Designing a minibinder against a MaoC-like protein

How does a helical binder grip a surface where oily and charged side chains lie side by side? Covering a hydrophobic patch releases water, but covering a polar group is costly unless a new partner is supplied. This site, formed mostly of strands and loops on a MaoC-like domain-containing protein from Bacteroidota, poses both problems.

The target sequence: MNTIQRPKIDDVFTFDFTFTEEEIQLYAKISGDCNPIHVSESYSKDTIFGRCIVHGYYSISIFSKVYGTLLYPEEHILISQNAKYLKPIFTGIEYTSIFTVKEIHPDKNRVLYKNEIFQKETGELKVTGEALLMNRKHYSW

Our 83-residue starting binder: SSERYRELEGLIAEIEAEKAEIEKEMEPLQKEWRKALAGLVKGTKEARKEFRKAAKKLSKVNDKWDKKYMKLMRAKKERKENQ

Co-folded model of the target and the binder:
């Protein structure tokens, strides 16, 4: 007998990832954001960052991957997302994303998640935000 | 000016030394952080508490480091302007 898994307050899901230079070049092309701070190492070496930085919008695309393919993915619908970009994200560096259940609203089939991206080796917090997700299958009880 | 340039060289060295001391303080907290992160696979309330505790301790020291880094970058920019 299969039991439908349901989230609980303070449940945590983690996902490790690294961005590649190829991914960033492709994202710049499809988004149209070809700002040299993202795509030109010669330009970026002279900035306070010292190298190219990943686009803020692309960095949180990891949340879409997790919600759409890993964390209650069947019938998962993004309602809202906010984000604060505290520190730059780079290619070739290992990050971990953390998803924490903050609020559960079964009457609306919704869960509020806290989203965080840390640099895995150093524990430095790079991005923080919240997302409201709807799932008629997993968030109804 | 040459005088200001030399003053900034001294200031930069001092800030770099202070930043290095903070980095020594950070190292054990980063190790604790990585252990707590790995522990989350247990799925227990205790593991989550340990992770949040480690993250909070490290965040405080990261804030100190960030302040020194910004001060260092401003000093280096001013030094370049006085070459």
């Amino acid at each position: 007998m299969n039991t439908i898994q349901r989230p609980k307050i303070d449940d945590v899901f983690t996902f490790d990832f690294t961005f590649t230079e190829e991914e960033i070049q492709l994202y710049a092309k499809i988004s149209g954001d070809c700002n040299p701070i993202h795509v030109s190492e010669s330009y970026s070496k002279d900035t306070i960052f010292g190298r190219c930085i990943v686009h803020g919008y692309y960095s949180i695309s990891i949340f879409s991957k997790v919600y759409g393919t890993l964390l209650y993915p069947e019938e998962h619908i993004l309602i809202s997302q906010n984000a604060k970009y505290l520190k730059p994200i780079f290619t070739g560096i290992e990050y971990t994303s953390i998803f924490t259940v903050k609020e559960i609203h079964p009457d609306k089939n919704r869960v509020l998640y806290k989203n965080e991206i840390f640099q895995k080796e150093t524990g430095e917090l790079k991005v923080t935000g919240e997302a409201l997700l709807m799932n008629r299958k997993h968030y109804s009880w | 000016s040459s005088e200001r340039y030399r003053e900034l060289e001294g200031l930069i060295a001092e800030i770099e030394a202070e930043k290095a001391e903070i980095e020594k303080e950070m190292e054990p907290l980063q190790k604790e952080w990585r252990k707590a992160l790995a522990g989350l696979v247990k799925g227990t309330k205790e593991a989550r508490k340990e992770f949040r505790k480690a993250a909070k301790k490290l965040s405080k020291v990261n804030d100190k480091w960030d302040k020194k880094y910004m001060k260092l970058m401003r000093a280096k920019k001013e030094r370049k302007e006085n070459q």

All structures here are computed, and every change in binding reflects a model's assessment of the interface rather than a measurement. Mutations are always in the binder. Each design is made from, and compared with, the best so far, which we call the working design.

1. If we introduce W33->A, R52->Y and N62->S, should we expect improvement? No, expect a steep decline. W33, on our first helix, rests against target F118 and G123, while R52 and N62, on the second, do little. The variant cannot be placed reliably, so we cannot say which mutation is responsible.

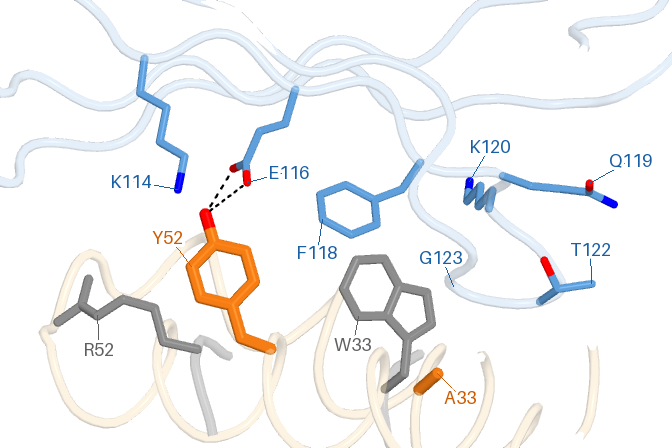
W33->A and R52->Y near target E116, F118 and G123, with old side chains gray, new ones orange and target residues blue. Dashes in these pictures mark polar contacts in a single prediction; the text goes by what most predictions agree on, which may be fewer bonds.

2. Should we prioritize W33->L, L37->T and F51->I? No, predicted binding falls sharply. Our W33 and F51 share target F118, and our L37 meets target T96 and K120. Shrinking all three plausibly removes too much hydrophobic cover, though the model gives no dependable complex to inspect.

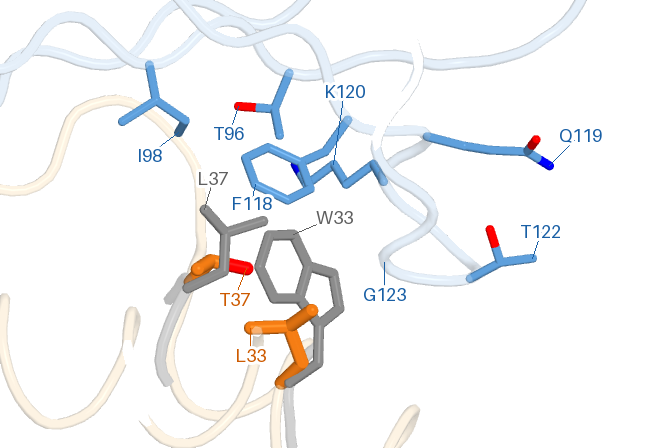
W33->L and L37->T, laid onto the earlier pose, near target T96, F118 and K120.

3. Is R34->N with L37->Q and F51->A an upgrade? No, it is a large predicted downgrade, with an uncertain binding mode. Asparagine cannot reproduce R34's salt bridge to target E121, and alanine leaves little of F51 to cover target I98 and F118.

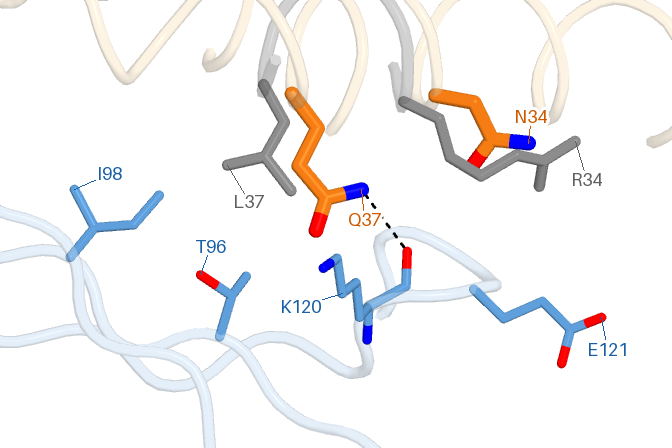
L37->Q and R34->N near target T96, K120 and E121.

4. Can you tell me whether L40->S, L58->T, N62->E and D66->L improve or spoil binding? They are predicted to spoil it badly, and no trustworthy placement emerges. Our D66 loses the charge that pairs with target K87, while position 62 gains an acid near target E124. Either could hurt.

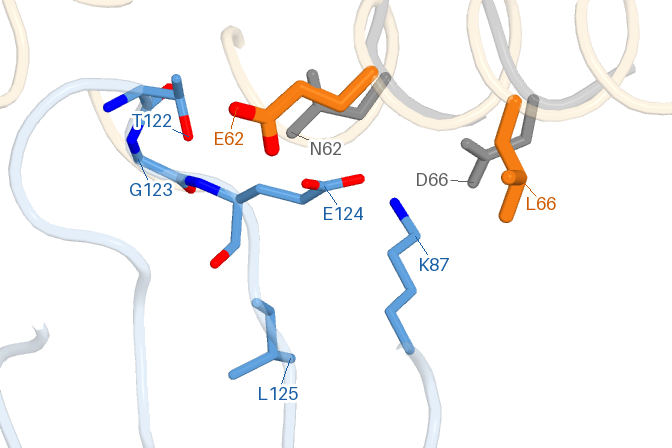
D66->L and N62->E, laid onto the earlier pose, near target K87 and E124.

5. Should we expect a gain from L40->I, R48->M, F51->Y and L58->H? No, expect a large loss. R48 normally hydrogen-bonds to the backbone of target D10, which methionine's side chain cannot do, and tyrosine brings a hydroxyl toward the oily target I98. These are only suspects, since the docking is unresolved.

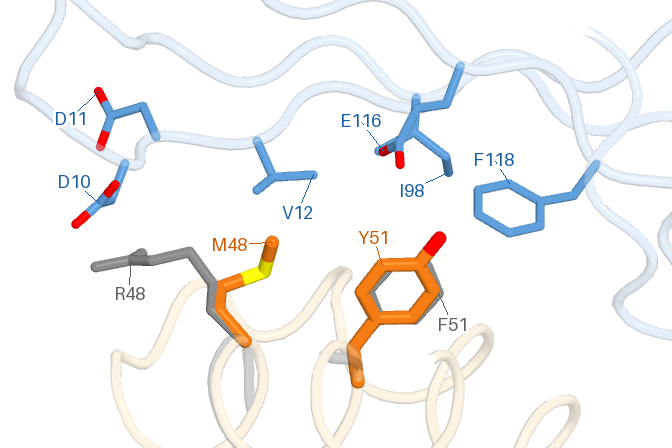
R48->M and F51->Y, laid onto the earlier pose, near target D10, I98 and F118.

6. Do R34->Q, L37->W and Y69->F deserve priority? No, predicted binding falls. Our W37 adds a hydrogen bond to target T96, but Q34 keeps only the backbone bond to target E121, losing the salt bridge. F69 lacks the hydroxyl that bonds to the backbone of target I48. The losses apparently outweigh the gain.

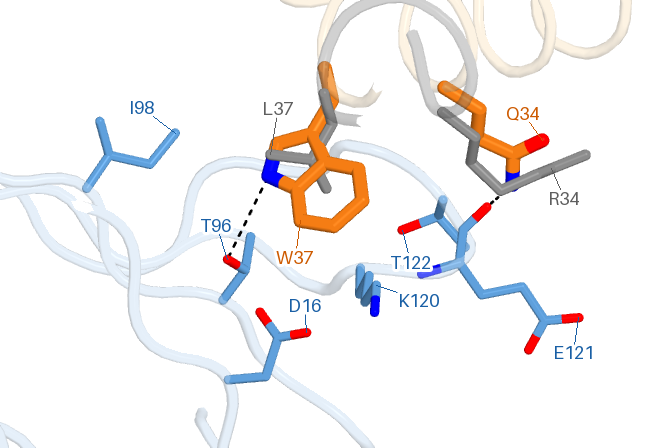
L37->W and R34->Q near target T96, K120 and E121.

7. Is G10->Q with W33->F and L58->V an upgrade? Yes, a predicted upgrade, and our new working design. F33 still covers target F118 and G123, and V58 still meets G123. Perhaps the smaller side chains seat better, since our N62 now bonds to the backbone of target T122 and our D63 pairs with target K87. Our Q10 makes no lasting contact but may steady its helix.

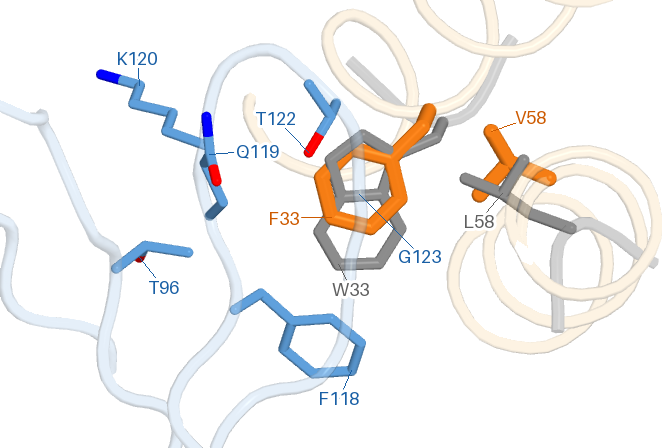
W33->F and L58->V near target F118 and G123.

8. Do Q30->E, R48->L and S59->M help or harm? They are predicted to do serious harm, leaving no reliable complex. Our Q30 lies against target T122, and S59 has no steady partner. Losing R48's bond to target D10 is a plausible cause, though untested alone.

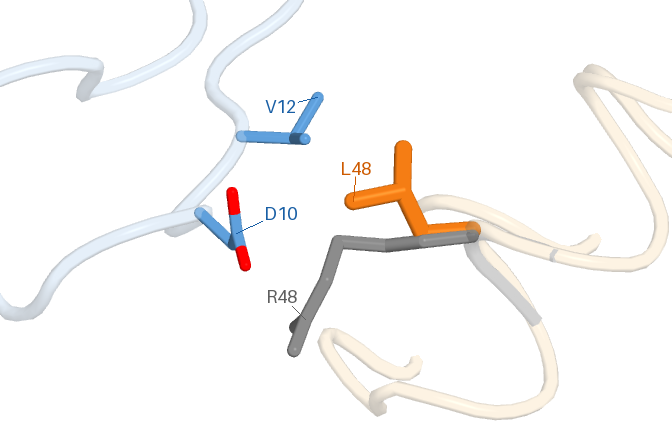
R48->L, laid onto the earlier pose, near target D10 and V12.

9. If we introduce F33->T, R48->K, R52->M and M70->I, should the binder improve? No, expect a severe decline, again without a credible placement. Lysine keeps R48's charge but not its hydrogen-bonding geometry. We also give up R52's salt bridge to target E116 and disturb contacts with target F118 and I48, so blame is hard to assign.

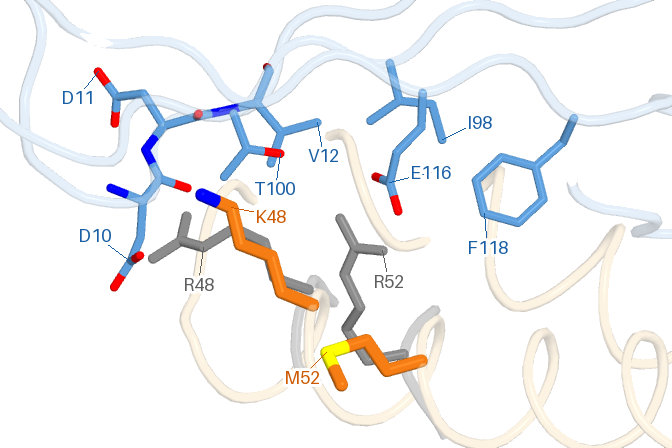
R52->M and R48->K, laid onto the earlier pose, near target D10 and E116.

10. Would you prioritize R34->N, L40->F and N62->W? Better not, as predicted binding drops steeply. Our F40 gains contact with target V12 and I98, and W62 with target T122 and E124. Yet N34 loses the salt bridge to target E121, our L37 leaves target K120, and our R48 leaves V12. The added bulk may displace useful neighbors.

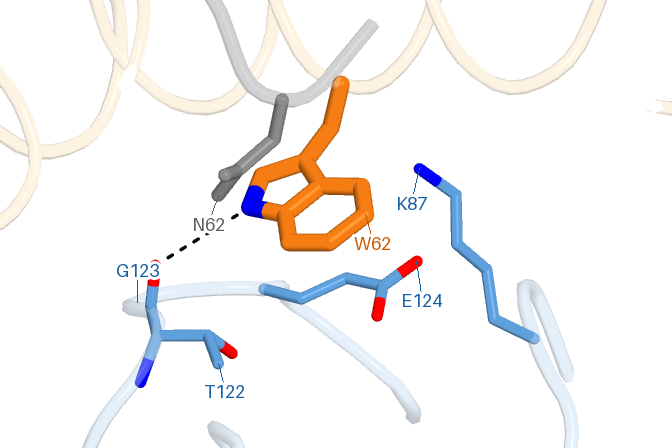
N62->W near target K87, T122 and E124.

11. Is Q30->E with R52->Y, S59->M and N62->S an upgrade? Yes, the model favors it, and it becomes the working design. Y52 trades a salt bridge for a hydrogen bond and close contact with target E116, removing a positive charge beside target K114. M59 reaches target K87, E124 and L125, S62 bonds to K87 and E124, and E30 stays against target T122. All four appeared in losing designs, so their company evidently matters.

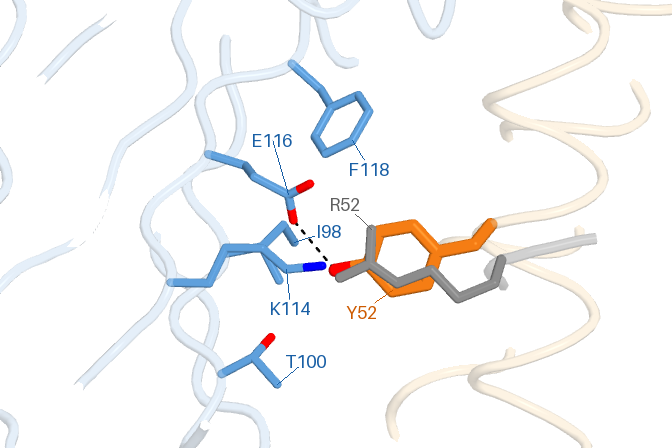
R52->Y near target K114 and E116.

12. What about E30->I, R48->N and V58->I: do they improve or spoil binding? They spoil it, by prediction. The isoleucines keep their predecessors' partners. N48 bonds to the backbone of target D10 but no longer lies along D10 and V12, and our R34 loosens against target E121. Those losses may outweigh new contacts from our L40 and Y52.

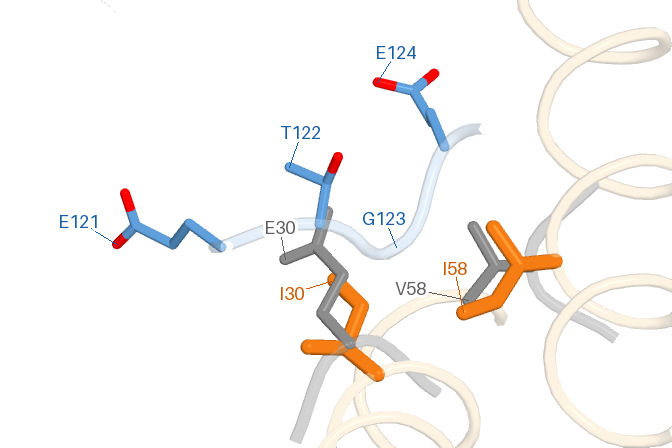
V58->I and E30->I near target T122, G123 and E124.

13. Should we expect improvement from R34->H, F51->L and Y69->F? No, expect a steep decline. H34 bonds to the backbone of target K120 and E121, but L51 loses target F118 and only grazes I98, while F69 loses the bond to target I48. Leucine seems a poor stand-in for the ring at 51.

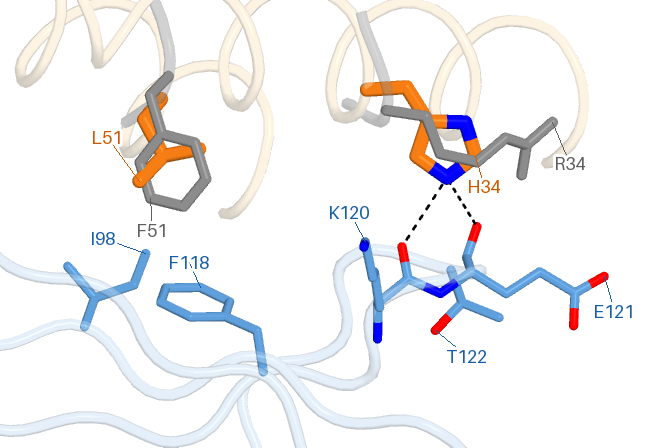
R34->H and F51->L near target I98, F118 and E121.

14. Should we prioritize R34->Y, M59->K, Y69->I and M70->W? No, predicted binding collapses, and the arrangement is uncertain. Lysine at 59 would bring a like charge toward target K87, and the other mutations alter our hold on target E121 and I48.

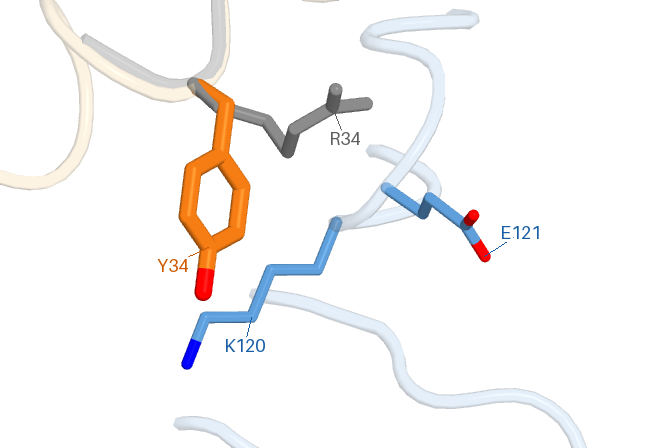
R34->Y near target K120 and E121.

15. Is E30->Q with F51->H and Y52->P an upgrade? No, a large predicted downgrade. Q30 gains a backbone bond to target T122, but the more polar H51 keeps target F118 while losing I98. P52 abandons target E116, and proline probably distorts our second helix.

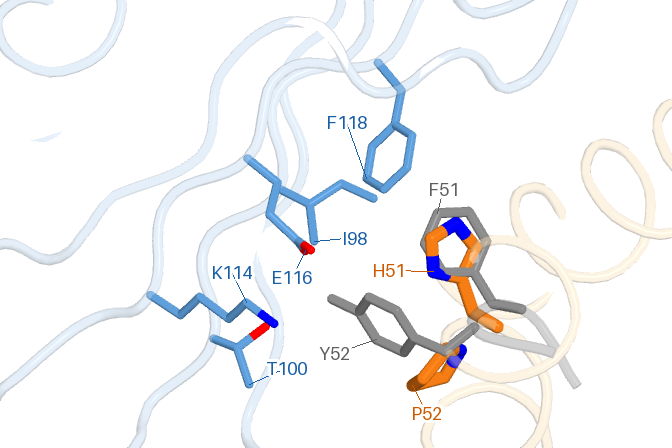
F51->H and Y52->P near target I98, E116 and F118.

16. Tell me, do F33->A, D63->N and Y69->N improve or spoil binding? They seem to do neither in the prediction, so the working design stays. A33 loses target F118, but our Y52 picks it up, perhaps compensating. N63 holds target K87 by a hydrogen bond instead of a salt bridge, and N69 preserves the backbone bond to target I48.

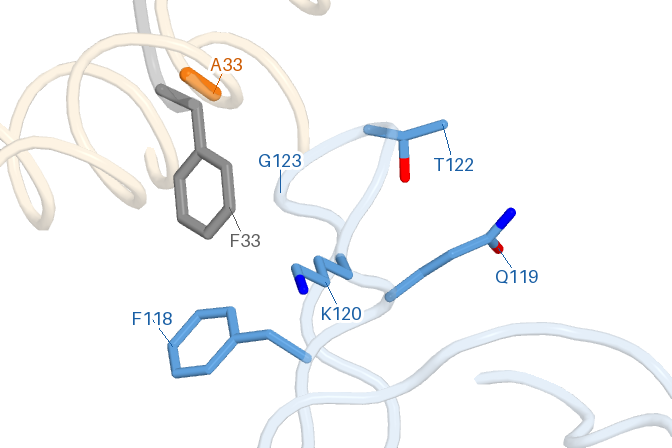
F33->A near target F118, T122 and G123.

17. If we introduce Y69->N, M73->V and K76->R, should we expect improvement? Yes, improvement is expected, and we carry all three forward. N69 keeps the backbone bond to target I48, while V73 settles against target T47 and I48, where M73 has no steady contact. R76 does not engage the target. The pair at 69 and 73 may divide polar and hydrophobic duties better than tyrosine alone.

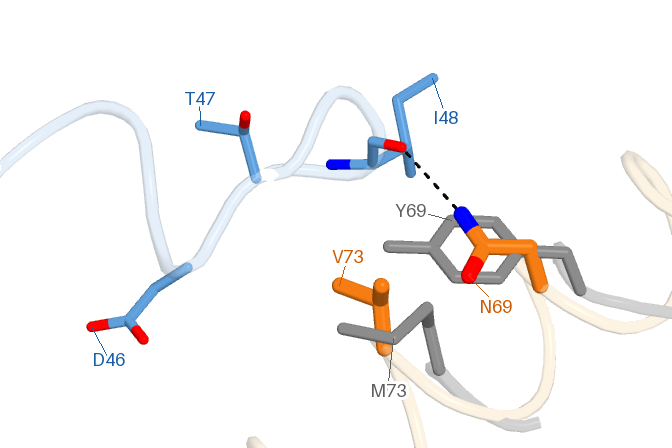
Y69->N and M73->V near target T47 and I48.

18. Do R34->L, A55->S, D66->F and N69->A merit priority? No, predicted binding falls sharply. L34 and A69 lose their backbone bonds to target E121 and I48, and F66 exchanges the salt bridge to target K87 for contact with I48. S55 still meets target F118. Extra hydrophobic surface apparently cannot replace these polar links.

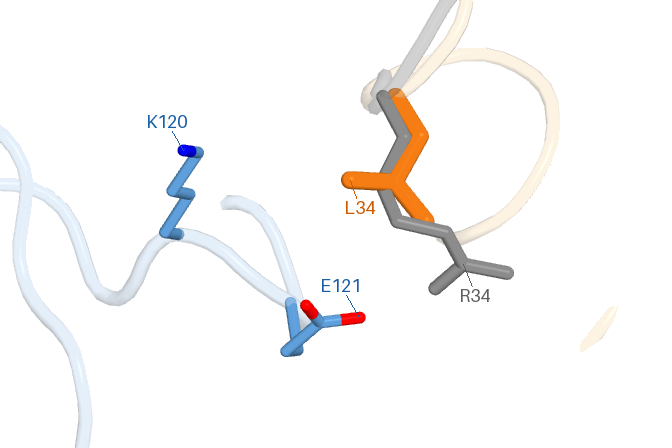
R34->L near target K120 and E121.

19. Is E30->K with R48->G and F51->E an upgrade? No, a large predicted downgrade, with no dependable structure. Glycine removes R48's salt bridge to target D10, and glutamate would put a charge against target I98 and F118. Both look unfavorable, while the effect of K30 near target T122 is unknown.

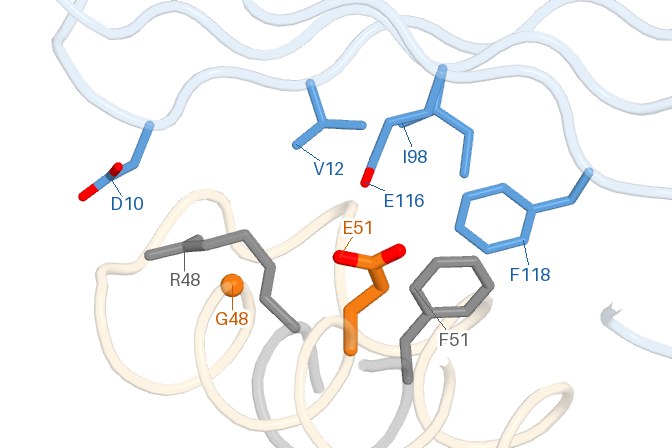
F51->E and R48->G near target D10, I98 and F118.

The best overall is design 17, which combines the mutations of designs 7, 11 and 17. Its interface is confidently modelled, and its predicted binding is far better than the start's.

Its sequence: SSERYRELEQLIAEIEAEKAEIEKEMEPLEKEFRKALAGLVKGTKEARKEFYKAAKKVMKVSDKWDKKNMKLVRARKERKENQ

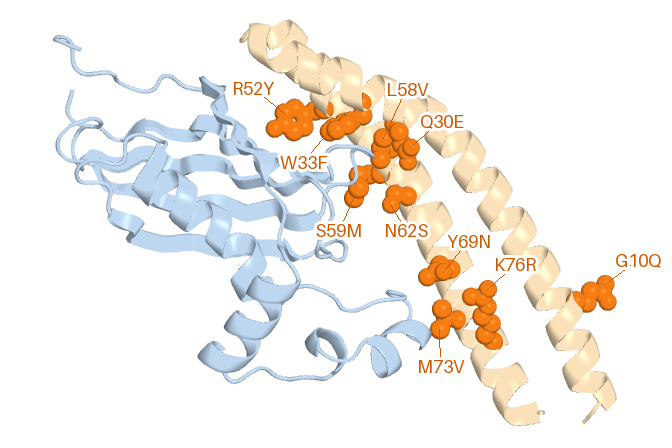
The whole final complex, target pale blue and binder pale orange, with side chains that differ from the start as orange spheres.

So what does this target want? The predictions favor a hydrophobic center, with binder F51 over target I98 and F118, supported by F33, L37 and A55, and a compact V58 against target G123. The ring at 33 appears more negotiable than the one at 51. Around this center they favor binder arginines at 34 and 48, facing target E121 and D10. Every design replacing F51, R34 or R48 fares worse, although none changes them alone.

Further along the second helix, the predictions favor binder Y52 bonding to target E116, M59 and a small polar S62 beside target K87 and E124, and acids at 63 and 66 pairing with K87. At target I48, they favor a hydrogen-bond donor at binder position 69 and a small hydrophobe at 73. They discourage shrinking or adding polarity to F51, putting proline in the contacting helix, and trading polar partners for oily bulk.